Nanobody contacts on a PRC-barrel domain

The surface that the nanobody covered on this PRC-barrel domain-containing protein from Actinocatenispora was made of loops, short stretches of strand and a helical segment. It mixed exposed hydrophobic side chains with charged ones.

Target sequence: MTNSTSTNSTDPSQWLGQNVLLSGGDKIGKLVDIYYDAETDTAVFLCVKPRRFSSTQLLVPAGKVHSAPNGLTADWSDEDMKQAPITKPGVSLSADAEQRAFHHYGMSYTPPSTDNGRRLIRH

Starting nanobody (VHH): QVQLQESGGGLVQAGGSLRLSCAASGNTYGLYIMGWYRQAPGKEREFVAAILWPGNTNYADSVKGRFTISRDNAKNTVYLQMNSLKPEDTAVYYCASGSEDYWGQGTQVTVSS

Computed backbone of the complex, before any changes:
Amino acid sequence: MTNSTSTNSTDPSQWLGQNVLLSGGDKIGKLVDIYYDAETDTAVFLCVKPRRFSSTQLLVPAGKVHSAPNGLTADWSDEDMKQAPITKPGVSLSADAEQRAFHHYGMSYTPPSTDNGRRLIRH
Amino acid sequence: QVQLQESGGGLVQAGGSLRLSCAASGNTYGLYIMGWYRQAPGKEREFVAAILWPGNTNYADSVKGRFTISRDNAKNTVYLQMNSLKPEDTAVYYCASGSEDYWGQGTQVTVSS
Repeated sequence: MTNSTSTNSTDPSQWLGQNVLLSGGDKIGKLVDIYYDAETDTAVFLCVKPRRFSSTQLLVPAGKVHSAPNGLTADWSDEDMKQAPITKPGVSLSADAEQRAFHHYGMSYTPPSTDNGRRLIRH
Repeated sequence: QVQLQESGGGLVQAGGSLRLSCAASGNTYGLYIMGWYRQAPGKEREFVAAILWPGNTNYADSVKGRFTISRDNAKNTVYLQMNSLKPEDTAVYYCASGSEDYWGQGTQVTVSS
């Protein structure tokens, strides 16, 4: 039995500014940006800024994050935390960084058909 | 409830080295990112270095190549190895966690010329 979170936040931009927590209640940080699939415009990674260290944003798969009464809850395992992919404000991921982020989370990566060779975009 | 305790500061001549330690106790899940800030008199507190799980580090430009951050997760301890120290590195150094809202007491580093 699962929380039917396969229901589909079609626009997690409504969550910007909310706290993101682990299921045990510890804070990861705040949702500050979103990487979308450049071809389908669906959210792929949420950019989570820790309370400190403002030059660092953690990439958390959108599918691992769910709304909860006190903010957002991420099903972010110990394995996910090890060498979690990062990004910085105002910087696009390189193609290699995109692939590493997908690989880290066991997500399938399809080479993009975009003009700039990137699968991810933020608005 | 994470508690952070800095140590290792002191007086050192320019060109010398110091190693700072930050021992953390309490809930270990809040320690996924840790690091160091510093504050010199009359200046704003500034970022020095951060470490996520081993192998993922970030440094302020002013310290790259001279400072090395590391962690020992078995001891819940983060280290800052400071080499080739300069007078402009003089500051109170604060350990910080990505999950907590407060600062430790800090440890004074003074680099004399």

Residues are numbered sequentially along each chain, without an antibody numbering scheme, and all mutations were in the nanobody. Every structure was computed, and every effect came from comparing predicted interfaces, so nothing here was measured.

At the start, CDR1 reached target L22, D26, I28 and M81, while CDR2 lay along target K82 to A84. Nanobody I33, Y37, F47 and A50 gathered around target F53, and CDR3 met target R51 and R52. This design served as the current lead for the first comparison.

In trial 1, the predicted outcome of G98→I was a large gain in binding. The CDR3 glycine had made a backbone hydrogen bond with target R51, whereas isoleucine packed against that residue. Arginine has a long hydrocarbon stem, so the added nonpolar contact may have helped. In CDR1, T28 gained contact with target M81 and Y32 lost its hold on target I28. The variant became the current lead.

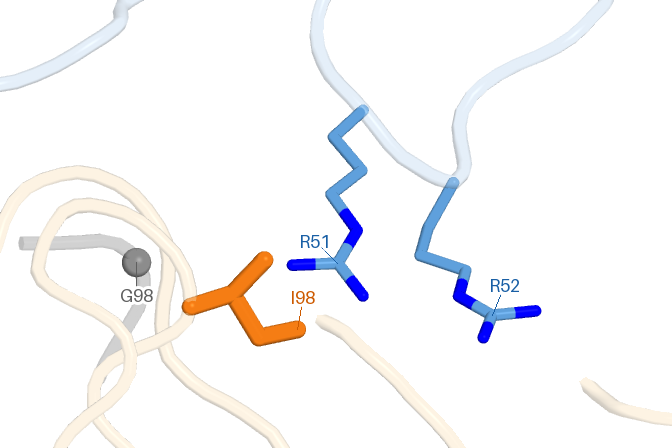
G98→I beside target R51 and R52, with the old side chain in gray, the new one in orange and target residues in blue. Dashes in these pictures mark polar contacts in a single prediction; only those that persist from model to model count as bonds in the text.

In trial 2, predicted binding for Y29→G, W53→R and D101→E was far weaker than for the current lead. No reliable pose emerged. Y29 had packed against target L22 and M81 and hydrogen-bonded to the backbone of target W76, which a glycine side chain cannot do. W53 had rested on target K82, where arginine might be repelled, while D101 had only grazed target R51.

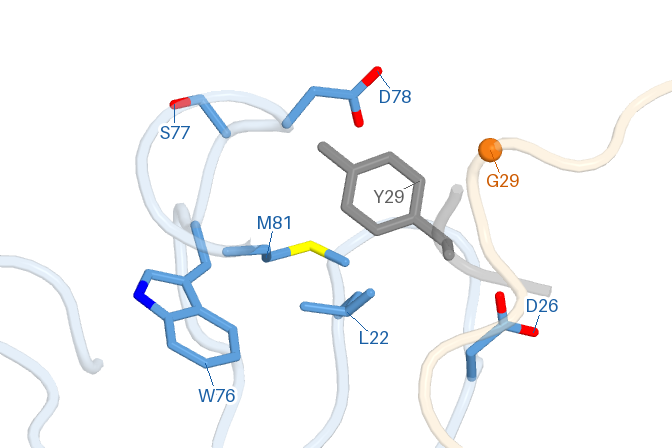
Y29→G overlaid on the earlier pose, near target L22, W76 and M81.

In trial 3, swapping in T28→I, I33→L and N58→F boosted predicted binding. In CDR1, the new I28 kept threonine's contacts with target D78, M81 and K82, and L33 settled against target P50 and F53, which isoleucine had only brushed. In CDR2, F58 gave up a hydrogen bond to the target R52 backbone and covered target F53, S55 and T56. The pose shifted, bringing nanobody Y29 onto target D26 and K27. Broader nonpolar packing plausibly helped, and all three mutations were carried forward.

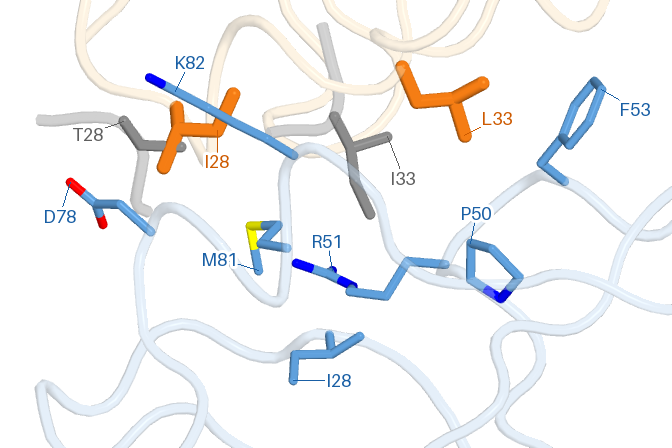
T28→I and I33→L with target P50, F53, D78, M81 and K82.

In trial 4, Y29→F, W53→R and P54→S greatly destabilized the modelled complex, leaving its geometry uncertain. Y29 had packed against target L22, D26 and K27 and hydrogen-bonded to the K27 backbone, and phenylalanine lacks its hydroxyl. In CDR2, W53 and P54 had lain against target K82 and Q83. Arginine next to that lysine was again a suspect, though it was never tested alone.

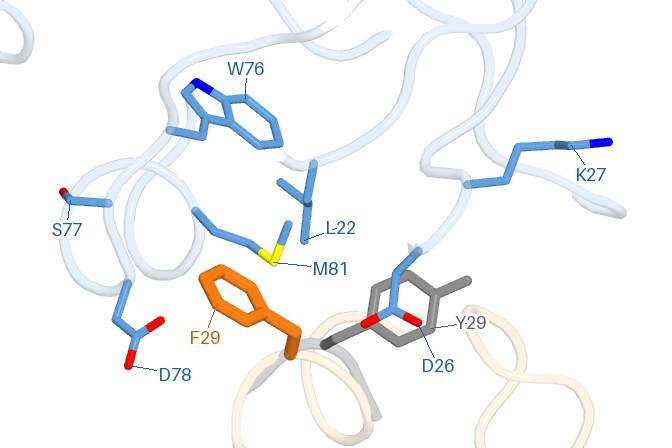
Y29→F overlaid on the earlier pose, near target L22, D26 and K27.

In trial 5, the expected outcome of Y29→R, Y32→D and D101→V was a large loss of binding. The variant could not be placed reliably. Charges replaced the CDR1 rings that had covered target L22 and M81, and valine could not keep the salt bridge from D101 to target R52. Either the cost of burying charge or the missing ion pair could have contributed.

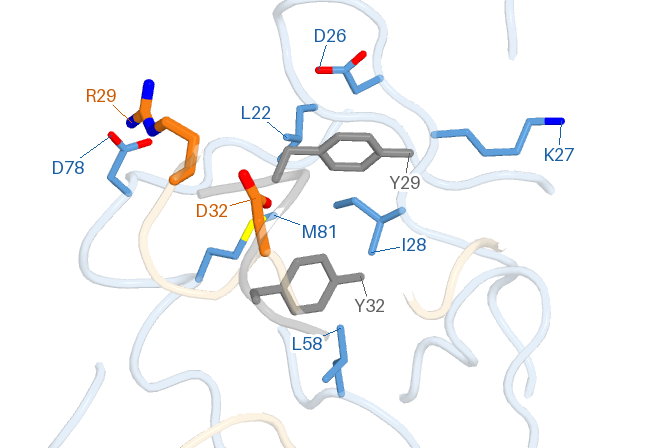
Y29→R and Y32→D overlaid on the earlier pose, near target L22, K27 and M81.

In trial 6, modelled binding for W53→Y was weaker than for the current lead. Both rings packed against target K82, as aromatic faces often do along a lysine chain. The contacts did not explain the difference.

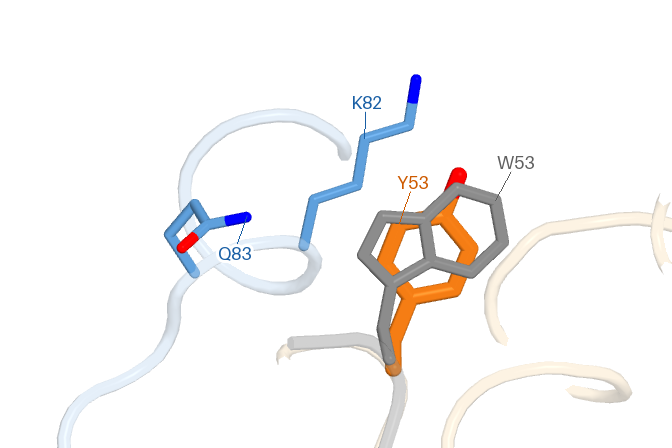
W53→Y beside target K82 and Q83.

In trial 7, introducing Y29→F, F58→I and D101→L severely impaired predicted binding. The pose moved, and F29 left target L22, D26 and K27 to graze D78 and M81. Nanobody I58 kept only target F53, and L101 lay against target D26, with nanobody E100 taking over the salt bridge to R52. Nanobody I28 also lost the target helix, suggesting that CDR1 as a whole had come unseated.

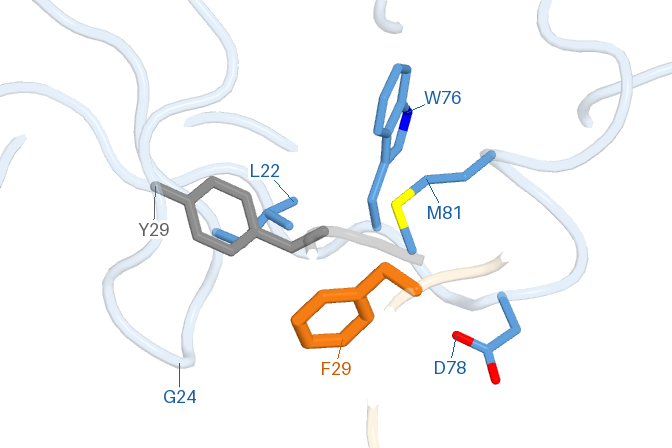
Y29→F with target L22, D78 and M81, the old binder overlaid on the new pose.

In trial 8, Y32→L strongly destabilized the predicted complex. Tyrosine had packed against target M81, but leucine met target I28 in a shifted pose. Nanobody I28 lost target M81 and K82, and Y29 lost its hydrogen bond to target K27. This single mutation suggested that Y32 helped position its CDR1 neighbors, and that hydrophobicity alone was not enough there.

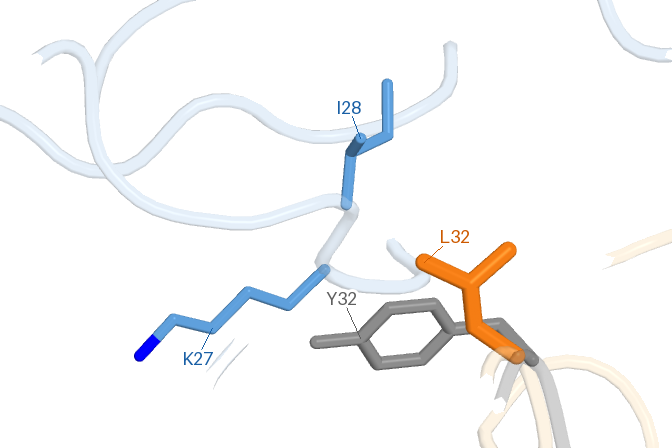
Y32→L with target K27 and I28, the old binder overlaid on the new pose.

In trial 9, the computed outcome of Y29→K, Y32→R and L52→V was a steep loss of binding. No dependable pose was found. Flexible, positive side chains were probably poor substitutes for the tyrosines over target L22 and M81, especially near target K27. Valine also shortened the CDR2 side chain that had reached target I86.

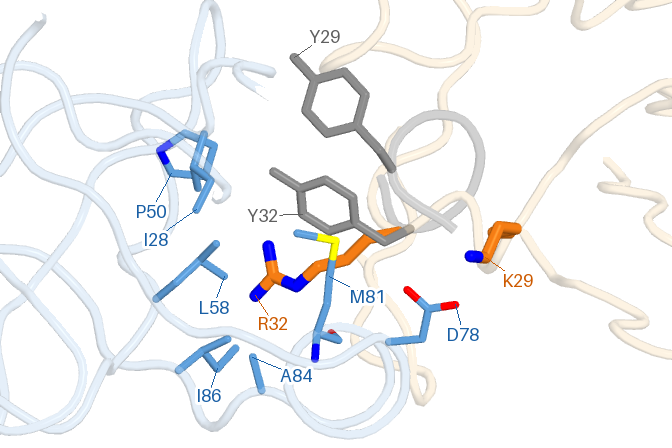
Y32→R and Y29→K overlaid on the earlier pose, near target I28, L58 and M81.

In trial 10, predicted binding for Y29→F, P54→G and I98→G was stronger than for the current lead. F29 lost the hydrogen bond to target K27 but extended its packing to target I28 and M81. G54 traded proline's contact with target Q83 for a backbone hydrogen bond with K82, plausibly because glycine is flexible and has the amide hydrogen that proline lacks. G98 only skimmed target R52 and F53, where isoleucine had packed. Framework Y37 engaged target F53, although D101 lost its salt bridge and nanobody K64 approached the like-charged target K88. The three mutations entered the lead together.

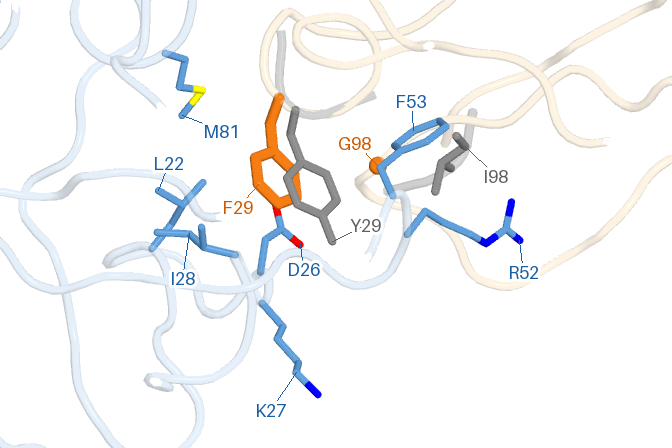
Y29→F and I98→G with target L22, I28, R52, F53 and M81.

In trial 11, substituting Y32→M, W53→Q and F58→N impaired modelled binding. M32 kept target M81 but lost tyrosine's contacts with target L58 and W76, while Q53 stayed on target K82. N58 left target I86, hydrogen-bonding to target S55 and T56 and touching K88. Nanobody I28 lost target M81 and K82. The new polar contacts apparently did not repay the removal of three aromatic side chains.

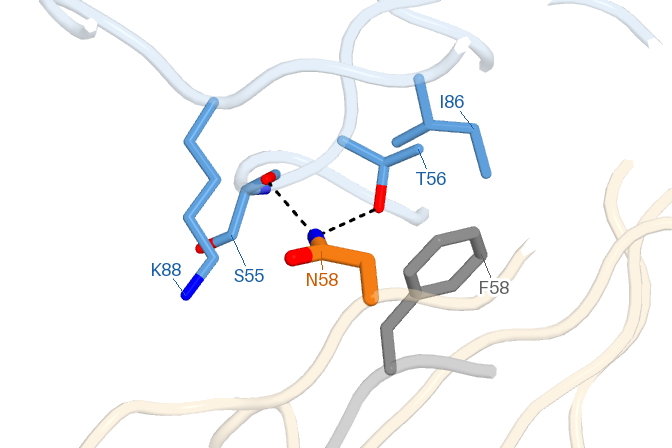
F58→N among target S55, T56, I86 and K88.

In trial 12, L33→E, G35→D and A50→L sharply destabilized the computed complex, and its arrangement was unresolved. All three original residues had bordered target F53, with L33 also covering target P50. Carboxylates would be costly to bury beside that ring, and leucine may have crowded the space that alanine left for it.

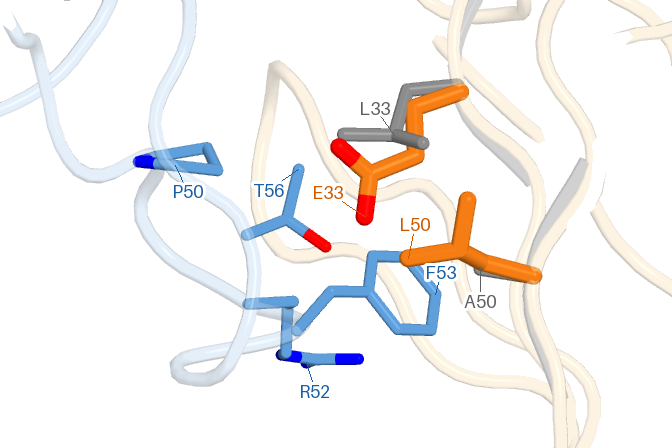
L33→E and A50→L overlaid on the earlier pose, near target P50 and F53.

In trial 13, the predicted outcome of F29→Y, G54→D and F58→D was a major loss of binding. Y29 kept only target L22 and M81, and D54 lost the backbone hydrogen bond with target K82. D58 left target I86 for target F53 and a hydrogen bond to the target S54 backbone. Nanobody E100 and D101 also lost their backbone hydrogen bonds to target R52. The aspartates may have suited CDR2 poorly, but neither was isolated.

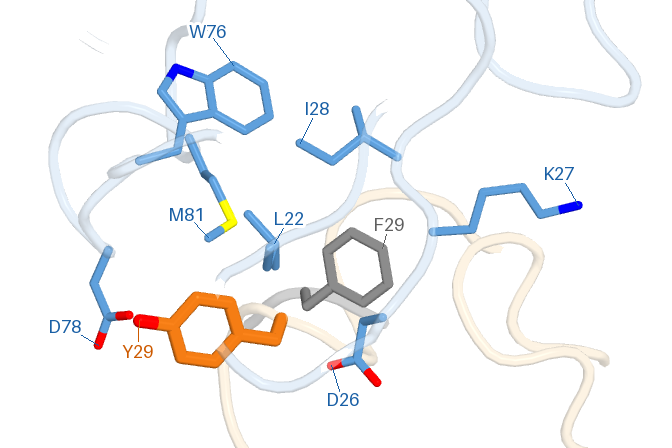
F29→Y with target L22, D26, K27 and M81.

In trial 14, expected binding for L52→F, F58→Y and A96→L fell far below that of the current lead. The pose was too uncertain to interpret. Each mutation added bulk: at L52 near target K82, A84 and I86, at F58 against target I86, and at A96 against target R52. Crowding was one possible cause.

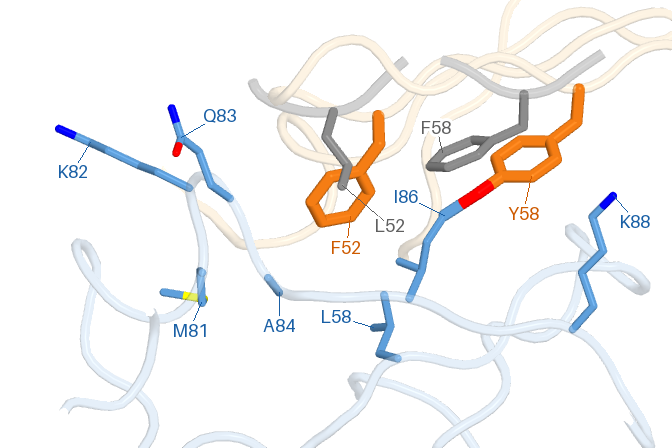
L52→F and F58→Y near target K82, A84, I86 and K88.

In trial 15, bringing in L33→P, A96→F and S97→D greatly impaired predicted binding, with no trustworthy pose. Proline removed the leucine that had covered target P50 and F53 and may have distorted the backbone. In CDR3, a large ring replaced the alanine against target R52, and a charge replaced the serine lightly touching target R52 and F53.

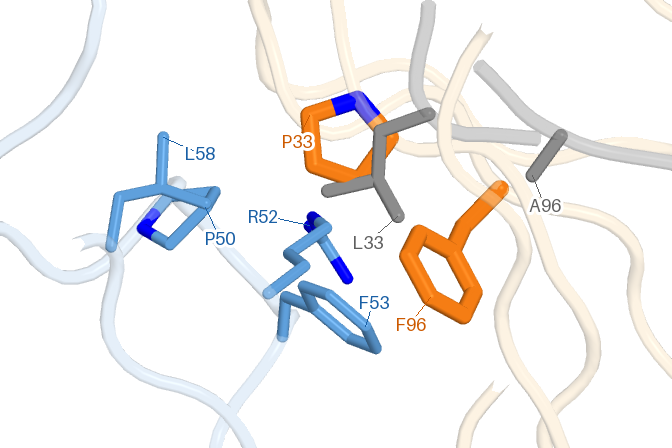
L33→P and A96→F near target P50, R52 and F53.

In trial 16, L52→A, G98→A and E100→I left the modelled complex about as stable as before. A52 still grazed target I86, and A98, like glycine, skimmed target P50 to F53. I100 retained the hydrogen bond to target R52, which used the nanobody backbone and so needed no glutamate. A96 gained target F53 as L33 lost target P50. The lead was kept.

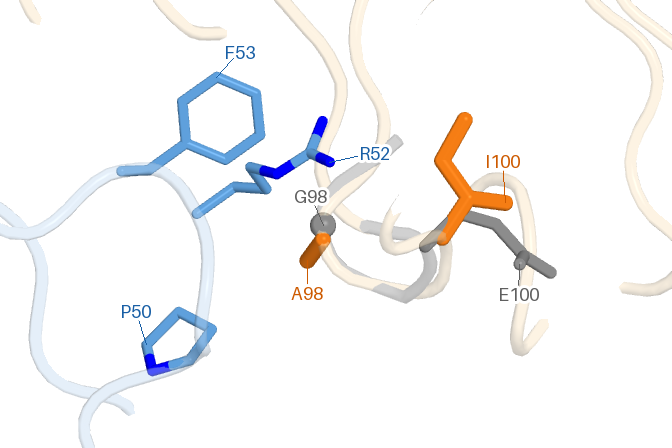
G98→A and E100→I beside target P50, R52 and F53.

In trial 17, the computed outcome of F29→H, Y32→P and L33→M was a heavy loss of binding. No credible pose remained. Histidine was a more polar ring for the patch around target L22, proline could hardly span target L58, W76 and M81 as tyrosine had, and methionine was a more flexible cover for target P50 and F53. Any of these could have loosened CDR1.

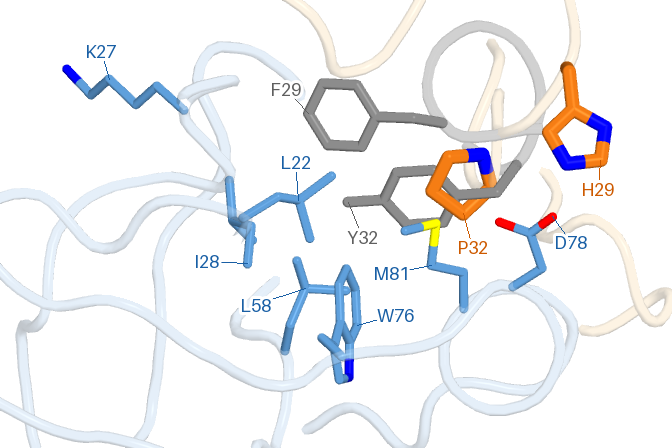
F29→H and Y32→P overlaid on the earlier pose, near target L22, L58, W76 and M81.

In trial 18, predicted binding for W53→H, F58→Y and S99→D was much weaker than for the current lead. H53 stayed on target K82, Y58 added target K88 to its contact with I86, and D99, like serine, scarcely reached target R51. Nanobody L52 packed against target Q83 and I86, and D101 regained its salt bridge. However, nanobody I28 lost target D78, M81 and K82, which may have outweighed those gains.

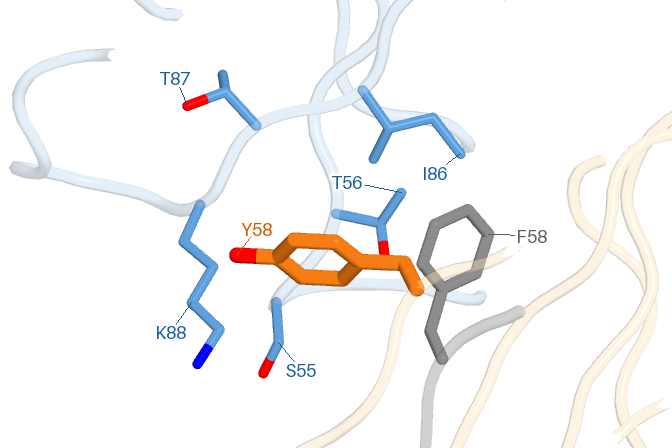
F58→Y near target T56, I86 and K88.

In trial 19, swapping in F29→Y, W53→Y and G98→I boosted predicted binding. Y29 gave up target I28 and M81 but restored the hydrogen bond to the target K27 backbone. Y53 stayed on target K82, and I98 packed against target F53. Nanobody N56 regained target I86, D101 paired with target R52, and K64 no longer sat near target K88, while Y37 lost target F53. All three mutations were kept. Since W53→Y alone had been unfavorable, either its effect depended on its surroundings or the other mutations outweighed it.

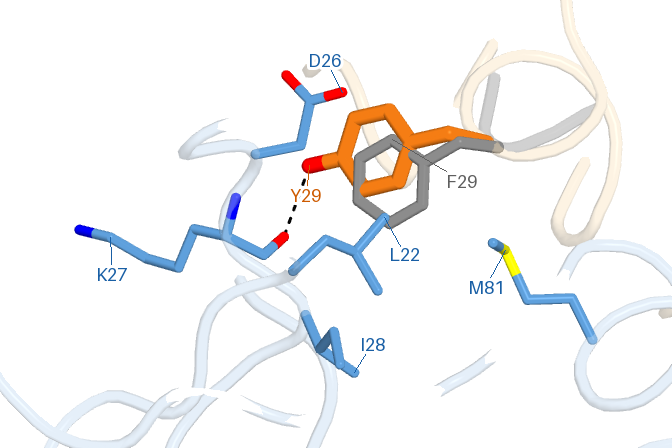
F29→Y with target L22, D26, K27, I28 and M81.

That variant was the best design overall, with a confidently modelled interface and far stronger predicted binding than the start. It carried T28→I, I33→L, W53→Y, P54→G, N58→F and G98→I.

Final nanobody: QVQLQESGGGLVQAGGSLRLSCAASGNIYGLYLMGWYRQAPGKEREFVAAILYGGNTFYADSVKGRFTISRDNAKNTVYLQMNSLKPEDTAVYYCASISEDYWGQGTQVTVSS

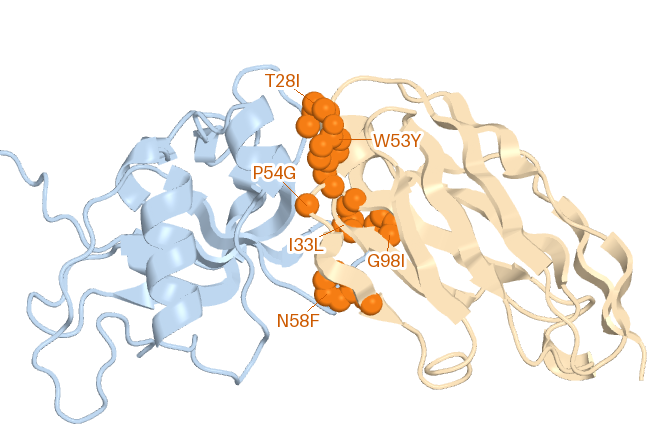
The whole final complex, with the target in pale blue, the nanobody in pale orange and side chains that differ from the start as orange spheres.

The predictions favored a firmly seated CDR1: isoleucine at 28 against the target helix, tyrosine or phenylalanine at 29 over target L22, D26 and K27, and tyrosine at 32 across target L58, W76 and M81. They also favored a nonpolar enclosure for target F53, formed by nanobody L33, F47, a small A50, F58 and I98, although glycine at 98 worked in one combination. In CDR2, they favored tryptophan or tyrosine at 53 against target K82, with glycine at 54 bonding to its backbone. Nanobody D101 offered a salt bridge to target R52, though one improved lead did without it.

The predictions argued against replacing Y32, pulling nanobody I28 off the helix, placing new charges on the hydrophobic patches, adding proline to CDR1 or enlarging nanobody A50 and A96. Apart from Y32→L, that evidence came from combined mutations, so it pointed to patterns to avoid more than to individual culprits.